# Reading a Nanobody Interface, One Replacement at a Time

The target is an RNA-binding S4 domain-containing protein.

Target sequence: MKNTKHLYQHFIEEDREFVDKSLEQMQRVEDSYAFEVTSFVNPHQVEILRNLGNHLQLQIFSSSDFYTSEFAKVIIAPLYYELQLSDFEMDLLEINYANKFYQLTHSQIMGTLLNQLGIERKVFGDILVASGRAQLMVDRKFTQFFIDHISKIAKTPVKLKQVDFSQQIATQIDSKLIDVLVSSMRLDKVVAVSFRLSRSVAVRLIVTKQVKVNYSIVDNPSHHLMLNDLISVRGYGRVRVLRENGFSKNGKYKLTVELLSSK

Starting nanobody, with each chain numbered straight through from its first residue: EVQLVESGGGLVQTGDSLRLSCAASGSTSGINSMAWFRQAPGKQRELVARVISTGITLYADFAKVRFTISRDTAKQTVYLQMSSLRPEDTAVYYCAVDRPFLAYWGQGTQVTVSS

Predicted starting complex, target first:
């Protein structure tokens, strides 16, 4: 592996541990001349992997390019590698329940996995919910564990069964573009205008660690936002900064933001 | 917002070919894949084919031999060339695009294959 110290200057401190682990994995790929696959990573981490792989002349494939999903498994491979979708080592589980009597929600499933069962976020991906149906993307290494050990979600009896990805729930996402004006690209101002909150409420949400930018908590109200940043505000939703459209006659930035209302 | 307009559907006979197209407009930056799905009456919507921004394609088993997906990046348009059509291919065909983890759907175009 080449000296990689120069690569860290392009990443924030919060990403350092992930960059370290990714470079170790990429070194193994170079040494063994064989592909490796990651655990589930968020979209920000996929971009880190693409940037590192590009610098190191490795191929990067994300499962989210082939199966619509927020979280992905990523293949890191030498240049000779020819993609096989089975190499993502990812399975789709149908969550069977008596849907005439019960309604499962995304938060009930997430809460059971994370809080009641203590399962790490990296071993499972997207939770897909539609009327009367629910599914879970999992790391193949844990498919049998999920099937054997999950018999109840919240108070709902369930039975998990592996299904083919052709049966993946096709979710429709309502997103809404809105045009907003901000005097600067500050986190507090964009949160305030995007969710129609007072500046003081937006600041309080930020300083009390209720806001994430690109999956990392940011508690600095003056944090500078960039195009394509994803902002998550607990209790209010998520917004993506899509475009700057110049300035208003009063000298404010014109922004288009995308409000996300999935699930 | 991404707006998707499908076209090219219609009534055809068994054995015929048909080419569907789907033009994406609006805020099309950041689209990383485009796909065709179909839904027959009383059935669930199912993937037919997908193409990602690098040109790699994925096909459902029933589509691998008879259907070809392609993309014109300059026009932000995806095509589905369907050949040797059968009555079981009768469905509403939907265009879908992904912008990182968000899927947008068209209104669909009807394909009917008479026996």
């Amino acid at each position: 592996m080449k000296n990689t110290k120069h690569l860290y200057q392009h990443f924030i401190e919060e990403d350092r541990e992930f960059v370290d682990k990714s470079l170790e994995q990429m070194q193994r790929v170079e040494d063994s001349y064989a592909f490796e696959v990651t655990s589930f990573v968020n979209p920000h981490q996929v971009e880190i992997l693409r940037n590192l792989g590009n610098h190191l002349q490795l191929q990067i494939f994300s499962s989210s390019d082939f199966y619509t999903s927020e979280f992905a498994k990523v293949i890191i491979a030498p240049l000779y590698y020819e993609l096989q979708l089975s190499d993502f080592e990812m399975d789709l589980l149908e969550i069977n329940y008596a849907n005439k009597f019960y309604q499962l929600t995304h938060s009930q499933i997430m809460g059971t996995l994370l809080n009641q069962l203590g399962i790490e976020r990296k071993v499972f991906g997207d939770i897909l919910v539609a009327s009367g149906r629910a599914q879970l993307m999992v790391d193949r290494k844990f498919t049998q564990f999920f099937i054997d050990h999950i018999s109840k979600i919240a108070k709902t009896p369930v039975k998990l069964k592996q299904v083919d990805f052709s049966q993946q729930i096709a979710t429709q996402i309502d997103s809404k573009l809105i045009d907003v004006l901000v005097s600067s690209m500050r986190l507090d101002k964009v949160v305030a205008v995007s969710f129609r909150l007072s500046r003081s409420v937006a600041v309080r949400l930020i300083v009390t660690k209720q806001v994430k930018v690109n999956y990392s908590i940011v508690d600095n109200p003056s944090h500078h936002l960039m195009l394509n940043d994803l902002i998550s505000v607990r209790g209010y939703g998520r917004v993506r900064v899509l475009r700057e459209n110049g300035f208003s006659k009063n000298g404010k930035y014109k922004l288009t933001v995308e409000l996300l209302s999935s699930k | 917002e991404v707006q998707l307009v499908e076209s090219g559907g219609g009534l055809v006979q068994t054995g015929d070919s048909l080419r569907l197209s789907c033009a994406a407009s609006g805020s099309t930056s950041g689209i990383n894949s485009m796909a065709w799905f179909r839904q027959a009456p009383g059935k669930q919507r199912e993937l037919v084919a997908r193409v990602i921004s690098t040109g790699i394609t994925l096909y459902a088993d029933f589509a691998k031999v008879r259907f070809t997906i392609s993309r014109d990046t300059a026009k932000q348009t995806v095509y589905l060339q369907m050949s040797s059509l059968r009555p079981e291919d009768t469905a509403v065909y939907y265009c879908a695009v992904d912008r990182p983890f968000l899927a947008y759907w068209g209104q669909g175009t009807q394909v009917t294959v008479s026996s």

Everything said here about binding comes from a structure prediction model, not from a laboratory test.

## 1. P100W

Is it true that P100W, in the binder's third CDR loop (CDR3), would leave binding to the target unaffected?

No, predicted binding rises by a large margin, and this design becomes the current lead. The model cannot place the starting nanobody on the target with any confidence, so there are no trustworthy contacts for Pro100 to compare against. With Trp100 a clear placement appears, and the new side chain rests against Arg240 and Leu242 on the target's strands. A likely reason is that a large aromatic ring offers far more surface to these residues than a small proline does.

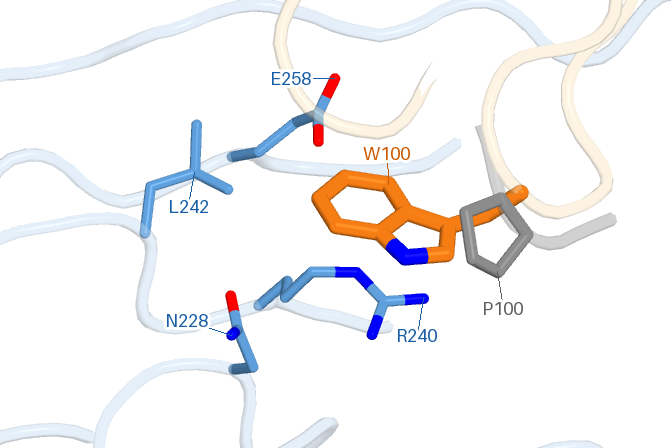
Close-up of P100W, with the old side chain in gray, the new one in orange, and the target's residues, including Arg240 and Leu242, in blue. Each close-up shows one of several predicted models, with close polar atoms joined by dashes; only those that persist from model to model count as bonds in the text.

## 2. S33F

If S33F were made in the first CDR loop (CDR1), would you call the result a stronger or weaker binder?

Weaker, and by a wide margin in the model's estimate; the current lead stays. In the lead, the binder's Ser33 makes only slight contact with the target's Asp65, at the start of a short helix. Once phenylalanine takes its place, the model loses its confident placement of the whole nanobody. Perhaps the spot has room for a small polar residue but not for a bulky, greasy ring beside an acid.

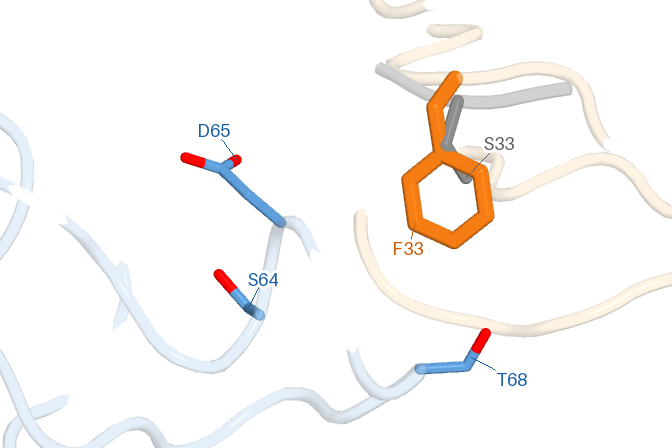
Close-up of S33F near the target's Ser64, Asp65 and Thr68.

## 3. N32Q + F101L + L102Y

Would you keep the N32Q + F101L + L102Y variant or drop it?

Drop it; predicted binding suffers badly, and the lead is unchanged. In the lead, the binder's Asn32 in CDR1 hydrogen-bonds to the target's Asp65. In CDR3, Phe101 lies against Glu70, Ile173, Leu230, Arg238 and Leu260, while Leu102 touches Ile173 and Leu260. None of these contacts can be relied on in the new design, because the model no longer settles on a pose. All three residues were in use, so any of the replacements could be responsible, and this design cannot say which.

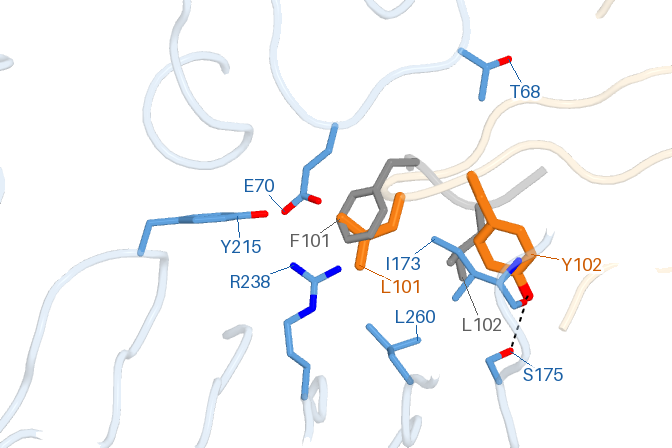
Close-up of F101L and L102Y, with target residues including Glu70, Ile173, Arg238 and Leu260.

## 4. S27R

Is it true that S27R, in CDR1, would leave binding to the target unaffected?

No, binding is predicted to drop sharply, so the lead stays as it was. The binder's Ser27 only grazes the target's Leu177. Arg27 instead ends up close to the target's Arg243, and elsewhere the binder's Tyr104 loses a hydrogen bond to Ser175. The likely problem is charge: two positive side chains brought together tend to repel each other.

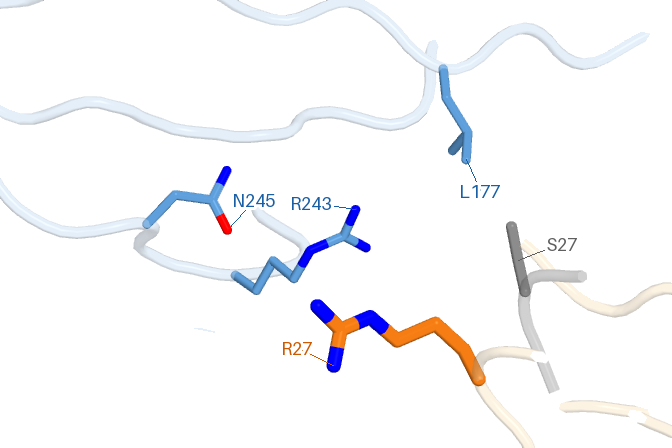
Close-up of S27R beside the target's Leu177, Arg243 and Asn245.

## 5. D98G

If D98G were made in CDR3, would you call the result a stronger or weaker binder?

Weaker, again by a large predicted margin, and the lead is kept. Asp98 on the binder both hydrogen-bonds to and lies against Thr68, in a loop of the target. Glycine has no side chain with which to do either, and the model can no longer place the nanobody confidently. The loss of that polar partner for Thr68 is a reasonable explanation.

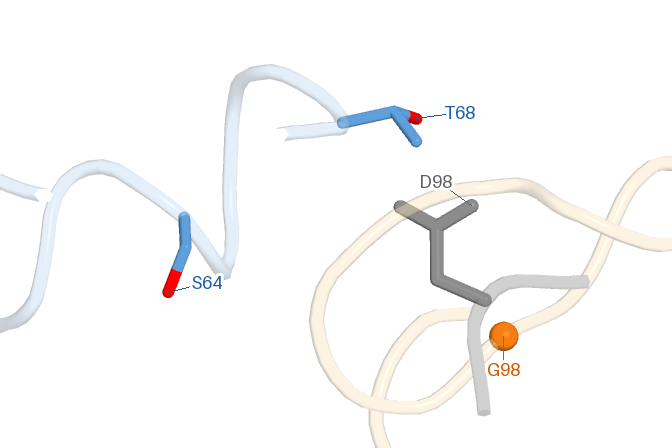
Close-up of D98G near the target's Ser64 and Thr68, with the variant laid onto the earlier design's pose.

## 6. I52W

Would you keep the I52W variant, altered in the second CDR loop (CDR2), or drop it?

Drop it; the model expects binding to suffer greatly, and the lead remains. Ile52 of the binder sits against the target's Asp65 and Phe66. Tryptophan is also hydrophobic, yet the confident placement disappears. Since greasy character is retained, size is the likelier trouble: the space that holds isoleucine may simply not admit so large a ring system.

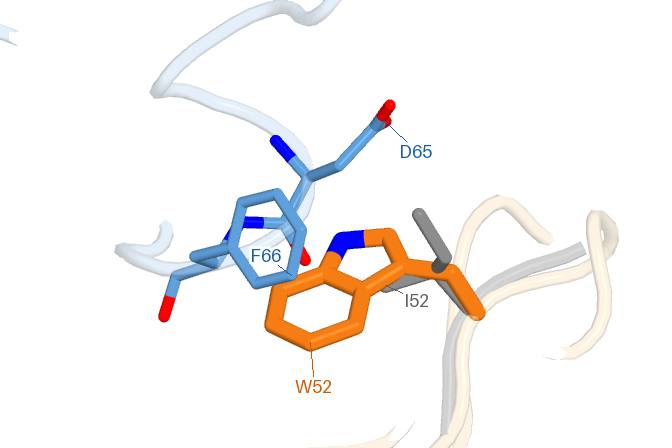
Close-up of I52W near the target's Asp65 and Phe66, with the variant laid onto the earlier design's pose.

## 7. L58I

Is it true that L58I, also in CDR2, would leave binding to the target unaffected?

No, binding is predicted to rise, and this design becomes the current lead. Leu58 on the binder touches only Leu85, on one of the target's helices. Ile58 keeps that contact and adds Phe66. The two side chains have the same number of atoms and are equally greasy, so the gain probably comes from shape, with isoleucine's branching suiting this hydrophobic patch better.

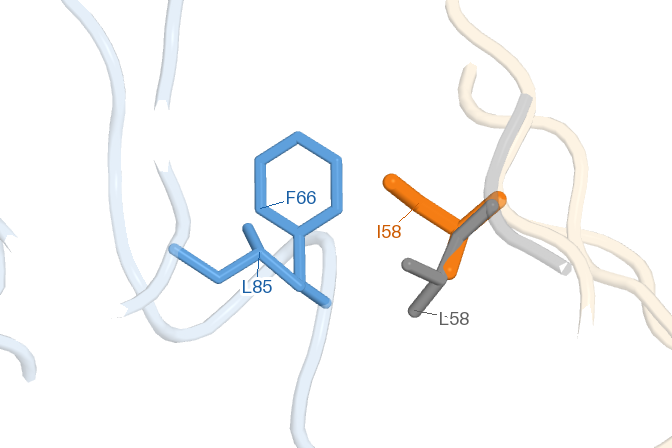
Close-up of L58I beside the target's Phe66 and Leu85.

## 8. A103G

If A103G were made in CDR3, would you call the result a stronger or weaker binder?

Stronger, according to the model, and the design is carried forward as the current lead. Ala103 has only light contact with the target's Thr68 and Thr171. Gly103 forms a hydrogen bond to Thr171 through its own backbone. Removing even a small methyl group may let the loop settle closer here, so a residue with no side chain can still contribute to the interface.

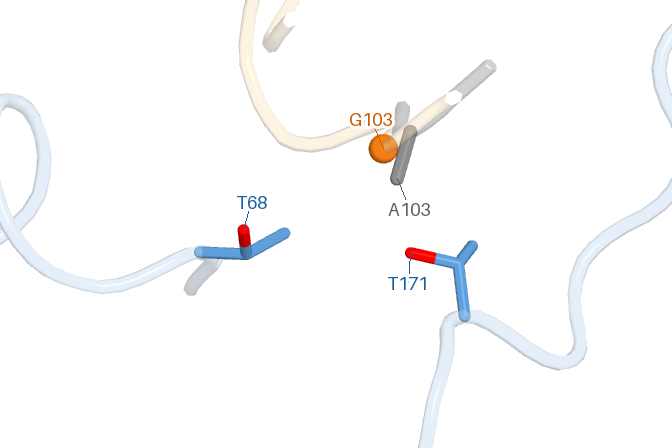
Close-up of A103G beside the target's Thr68 and Thr171.

## 9. S27V + G30N + D98S

Would you keep the S27V + G30N + D98S variant or drop it?

Keep it; predicted binding improves, and this becomes the current lead. In CDR3, Ser98 preserves the hydrogen bond to the target's Thr68, though not the closer packing that Asp98 had. In CDR1, neither Val27 nor Asn30 has a lasting contact with the target.

Changes appear around them, however. The binder's Thr28 now touches Leu177 and hydrogen-bonds to Arg243 through its backbone, and Phe37 reaches Ser166. In exchange, Asn32 loses its bond to Asp65, Trp100 its contact with Leu242, and Phe101 its contact with Leu230. The gain belongs to the three replacements together, and the contacts do not show how to divide it.

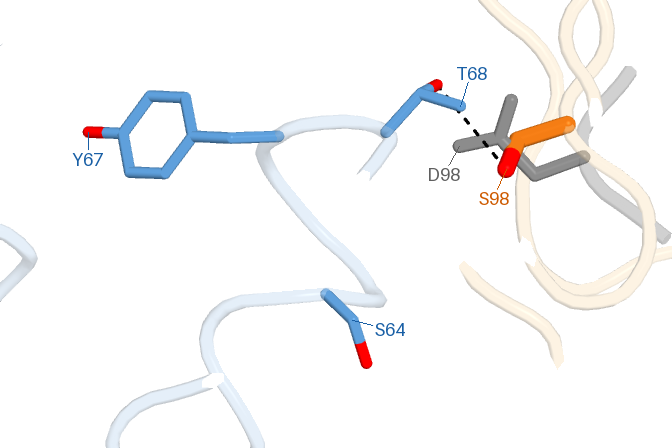
Close-up of D98S near the target's Ser64, Tyr67 and Thr68.

## 10. F101R

Is it true that F101R, in CDR3, would leave binding to the target unaffected?

No, binding is predicted to drop heavily, and the lead stays in place. Phe101 of the binder lies against the target's Glu70, Ile173 and Leu260. Arg101 keeps Glu70 and gains a backbone hydrogen bond to Thr171, but gives up both hydrophobic partners and comes close to the target's Arg238.

There are gains nearby: Asn32 bonds to Asp65 again, and Trp100 touches Glu70 and Arg238. There are also losses: Thr28's bond to Arg243, Phe37's contact with Ser166, and one of Arg45's bonds to the backbone of Ser166. The likely cause is that a charged side chain poorly replaces an aromatic one in a greasy setting.

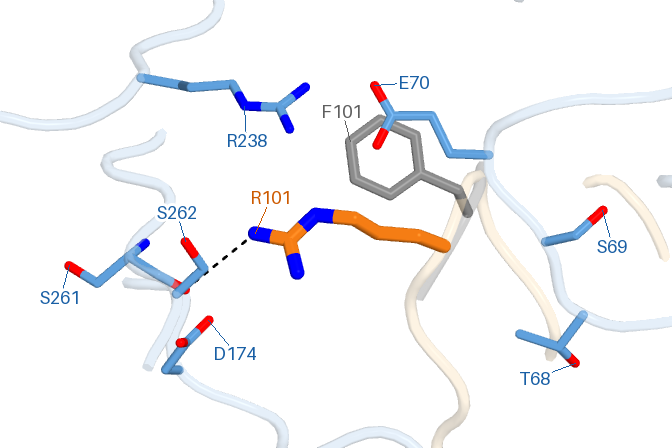
Close-up of F101R, with target residues including Glu70, Asp174 and Arg238.

## 11. S33D + R50Q + I52L

If S33D + R50Q + I52L were made, would you call the result a stronger or weaker binder?

Weaker, by a large predicted margin, so the lead is retained. In the lead, the binder's Ser33 lightly meets Asp65, Arg50 hydrogen-bonds to the backbone of Phe66 and packs against its ring, and Ile52 sits against both target residues. With all three replaced, no confident placement survives. Asp33 would bring a negative charge towards the target's Asp65, which may contribute, but the design does not separate the three effects.

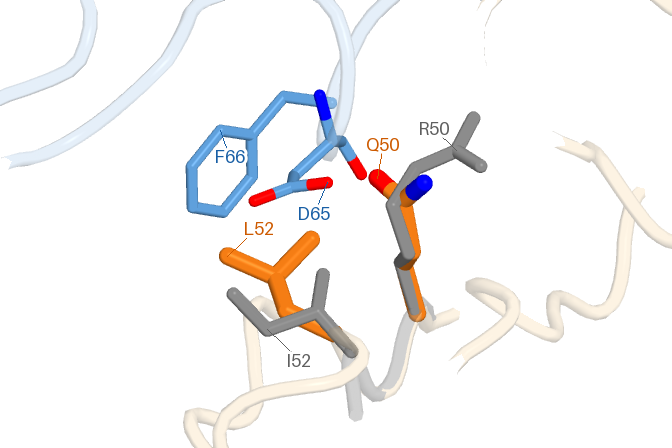
Close-up of R50Q and I52L near the target's Asp65 and Phe66, with the variant laid onto the earlier design's pose.

## 12. I58L + W100P + G103A

Would you keep the I58L + W100P + G103A variant or drop it?

Drop it; predicted binding suffers severely, and the lead does not change. These replacements restore the starting residue at three positions. Leu58 keeps Leu85 but loses Phe66. Pro100 only brushes Arg240, where Trp100 had covered Leu230, Arg240 and Leu260. Ala103 loses the backbone bond to Thr171 and lightly meets Thr68 instead.

The binder's Asn32 gains a bond to the backbone of Ser64, and Phe101 gains Arg238, while Thr28 and Phe37 lose their contacts with Leu177, Arg243 and Ser166. The shares cannot be split here, but the result agrees with the earlier designs that changed each position alone in the opposite direction.

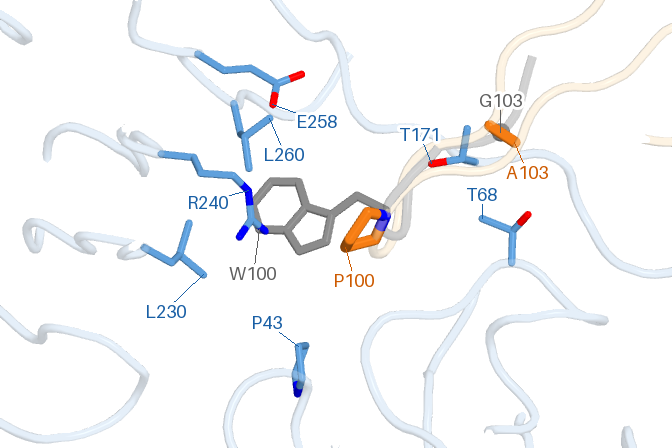
Close-up of W100P and G103A, with target residues including Thr171, Leu230, Arg240 and Leu260.

## 13. R99N

Is it true that R99N, in CDR3, would leave binding to the target unaffected?

No, the model expects a steep drop, and the lead is kept. Arg99 on the binder sits near the target's Arg240, an awkward neighbor of like charge, but it also forms a salt bridge with Glu258. Asn99 has no steady contact with the target at all. Thr28's bond to Arg243, Trp100's contact with Leu260 and Phe101's contact with Ile173 go too. Asparagine carries no charge to pair with the glutamate, which probably outweighs any relief from the nearby arginine.

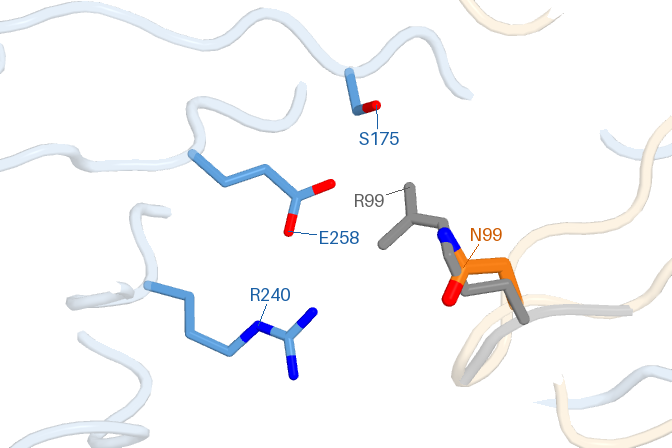
Close-up of R99N near the target's Ser175, Arg240 and Glu258.

## 14. L102F

If L102F were made in CDR3, would you call the result a stronger or weaker binder?

Weaker, in the model's estimate, though the drop is less severe than for R99N; the lead stays. Phe102 keeps Leu102's contact with the target's Ile173 and even adds Leu260. Val27 gains Leu177 and Phe101 gains Arg238, but Phe101 loses Ile173, and Thr28 loses both Leu177 and its bond to Arg243. Contacts are gained as well as lost, so they do not clearly explain the result.

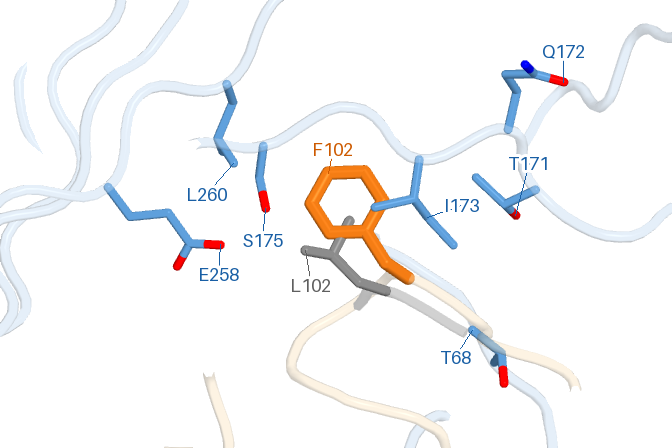
Close-up of L102F, with target residues including Ile173, Glu258 and Leu260.

## 15. R50Y

Would you keep the R50Y variant, altered in CDR2, or drop it?

Either way; predicted binding barely shifts, and the lead, with Arg50, is retained. Tyr50 still hydrogen-bonds to the backbone of the target's Phe66 and packs against it, and it also reaches Leu85. Ile58 gains Leu83, while Ile52 loses Asp65 and Ile56 loses Phe66. Both side chains can combine a hydrogen bond with broad contact, which may be why they come out so close.

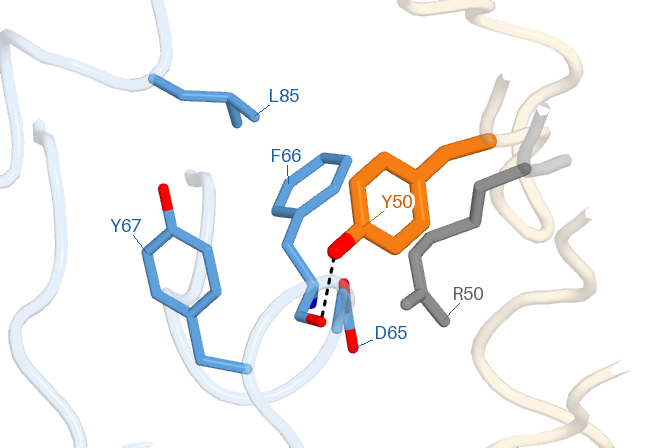
Close-up of R50Y near the target's Asp65, Phe66, Tyr67 and Leu85.

## The design that remains

The best design overall is the one reached with S27V + G30N + D98S, which also carries P100W, L58I and A103G. The model ranks it far above the starting nanobody and places it with confidence.

Final sequence: EVQLVESGGGLVQTGDSLRLSCAASGVTSNINSMAWFRQAPGKQRELVARVISTGITIYADFAKVRFTISRDTAKQTVYLQMSSLRPEDTAVYYCAVSRWFLGYWGQGTQVTVSS

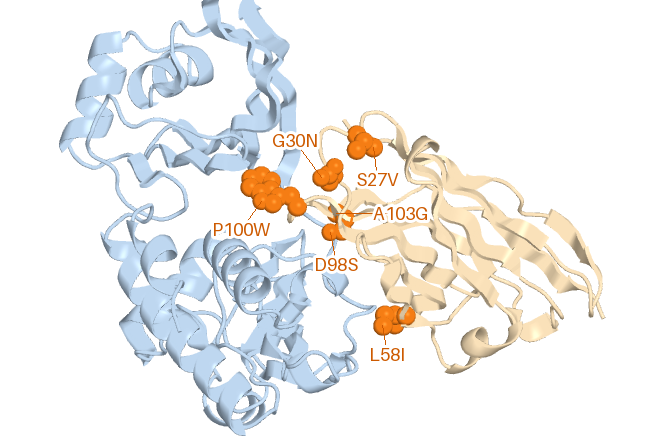
The whole final complex, with the target in pale blue, the binder in pale orange, and side chains that differ from the start shown as orange spheres.

## What this target wants from a binder

The predictions favor a CDR3 that does most of the gripping. Position 100 calls for a large aromatic: tryptophan is favored over proline both times the two are compared. Position 101 favors phenylalanine against Ile173 and Leu260; arginine fails there, and leucine fails in company with other replacements. Position 102 favors leucine over phenylalanine, for reasons the contacts leave open. Position 99 wants a positive charge to meet Glu258. Position 98 wants a side chain that can hydrogen-bond to Thr68, as aspartate and serine do and glycine cannot. Position 103 favors glycine.

CDR2 faces a greasy patch around Phe66 and Leu85. Isoleucine is favored at 58, and also at 52, where tryptophan fails and leucine fails only as part of a group. Position 50 accepts arginine or tyrosine.

In CDR1, serine at 33 is favored over phenylalanine. Position 27 tolerates valine but not arginine, though valine arrived with two other replacements, so its own worth is unknown. The framework residues Phe37, Gln44 and Arg45 also touch the target, around Ser166 to Gln168, but were never varied.

What to avoid, on these predictions, is bulk at 33 and 52, and positive charge brought near Arg238 or Arg243 without an acidic partner such as the one Arg99 finds in Glu258.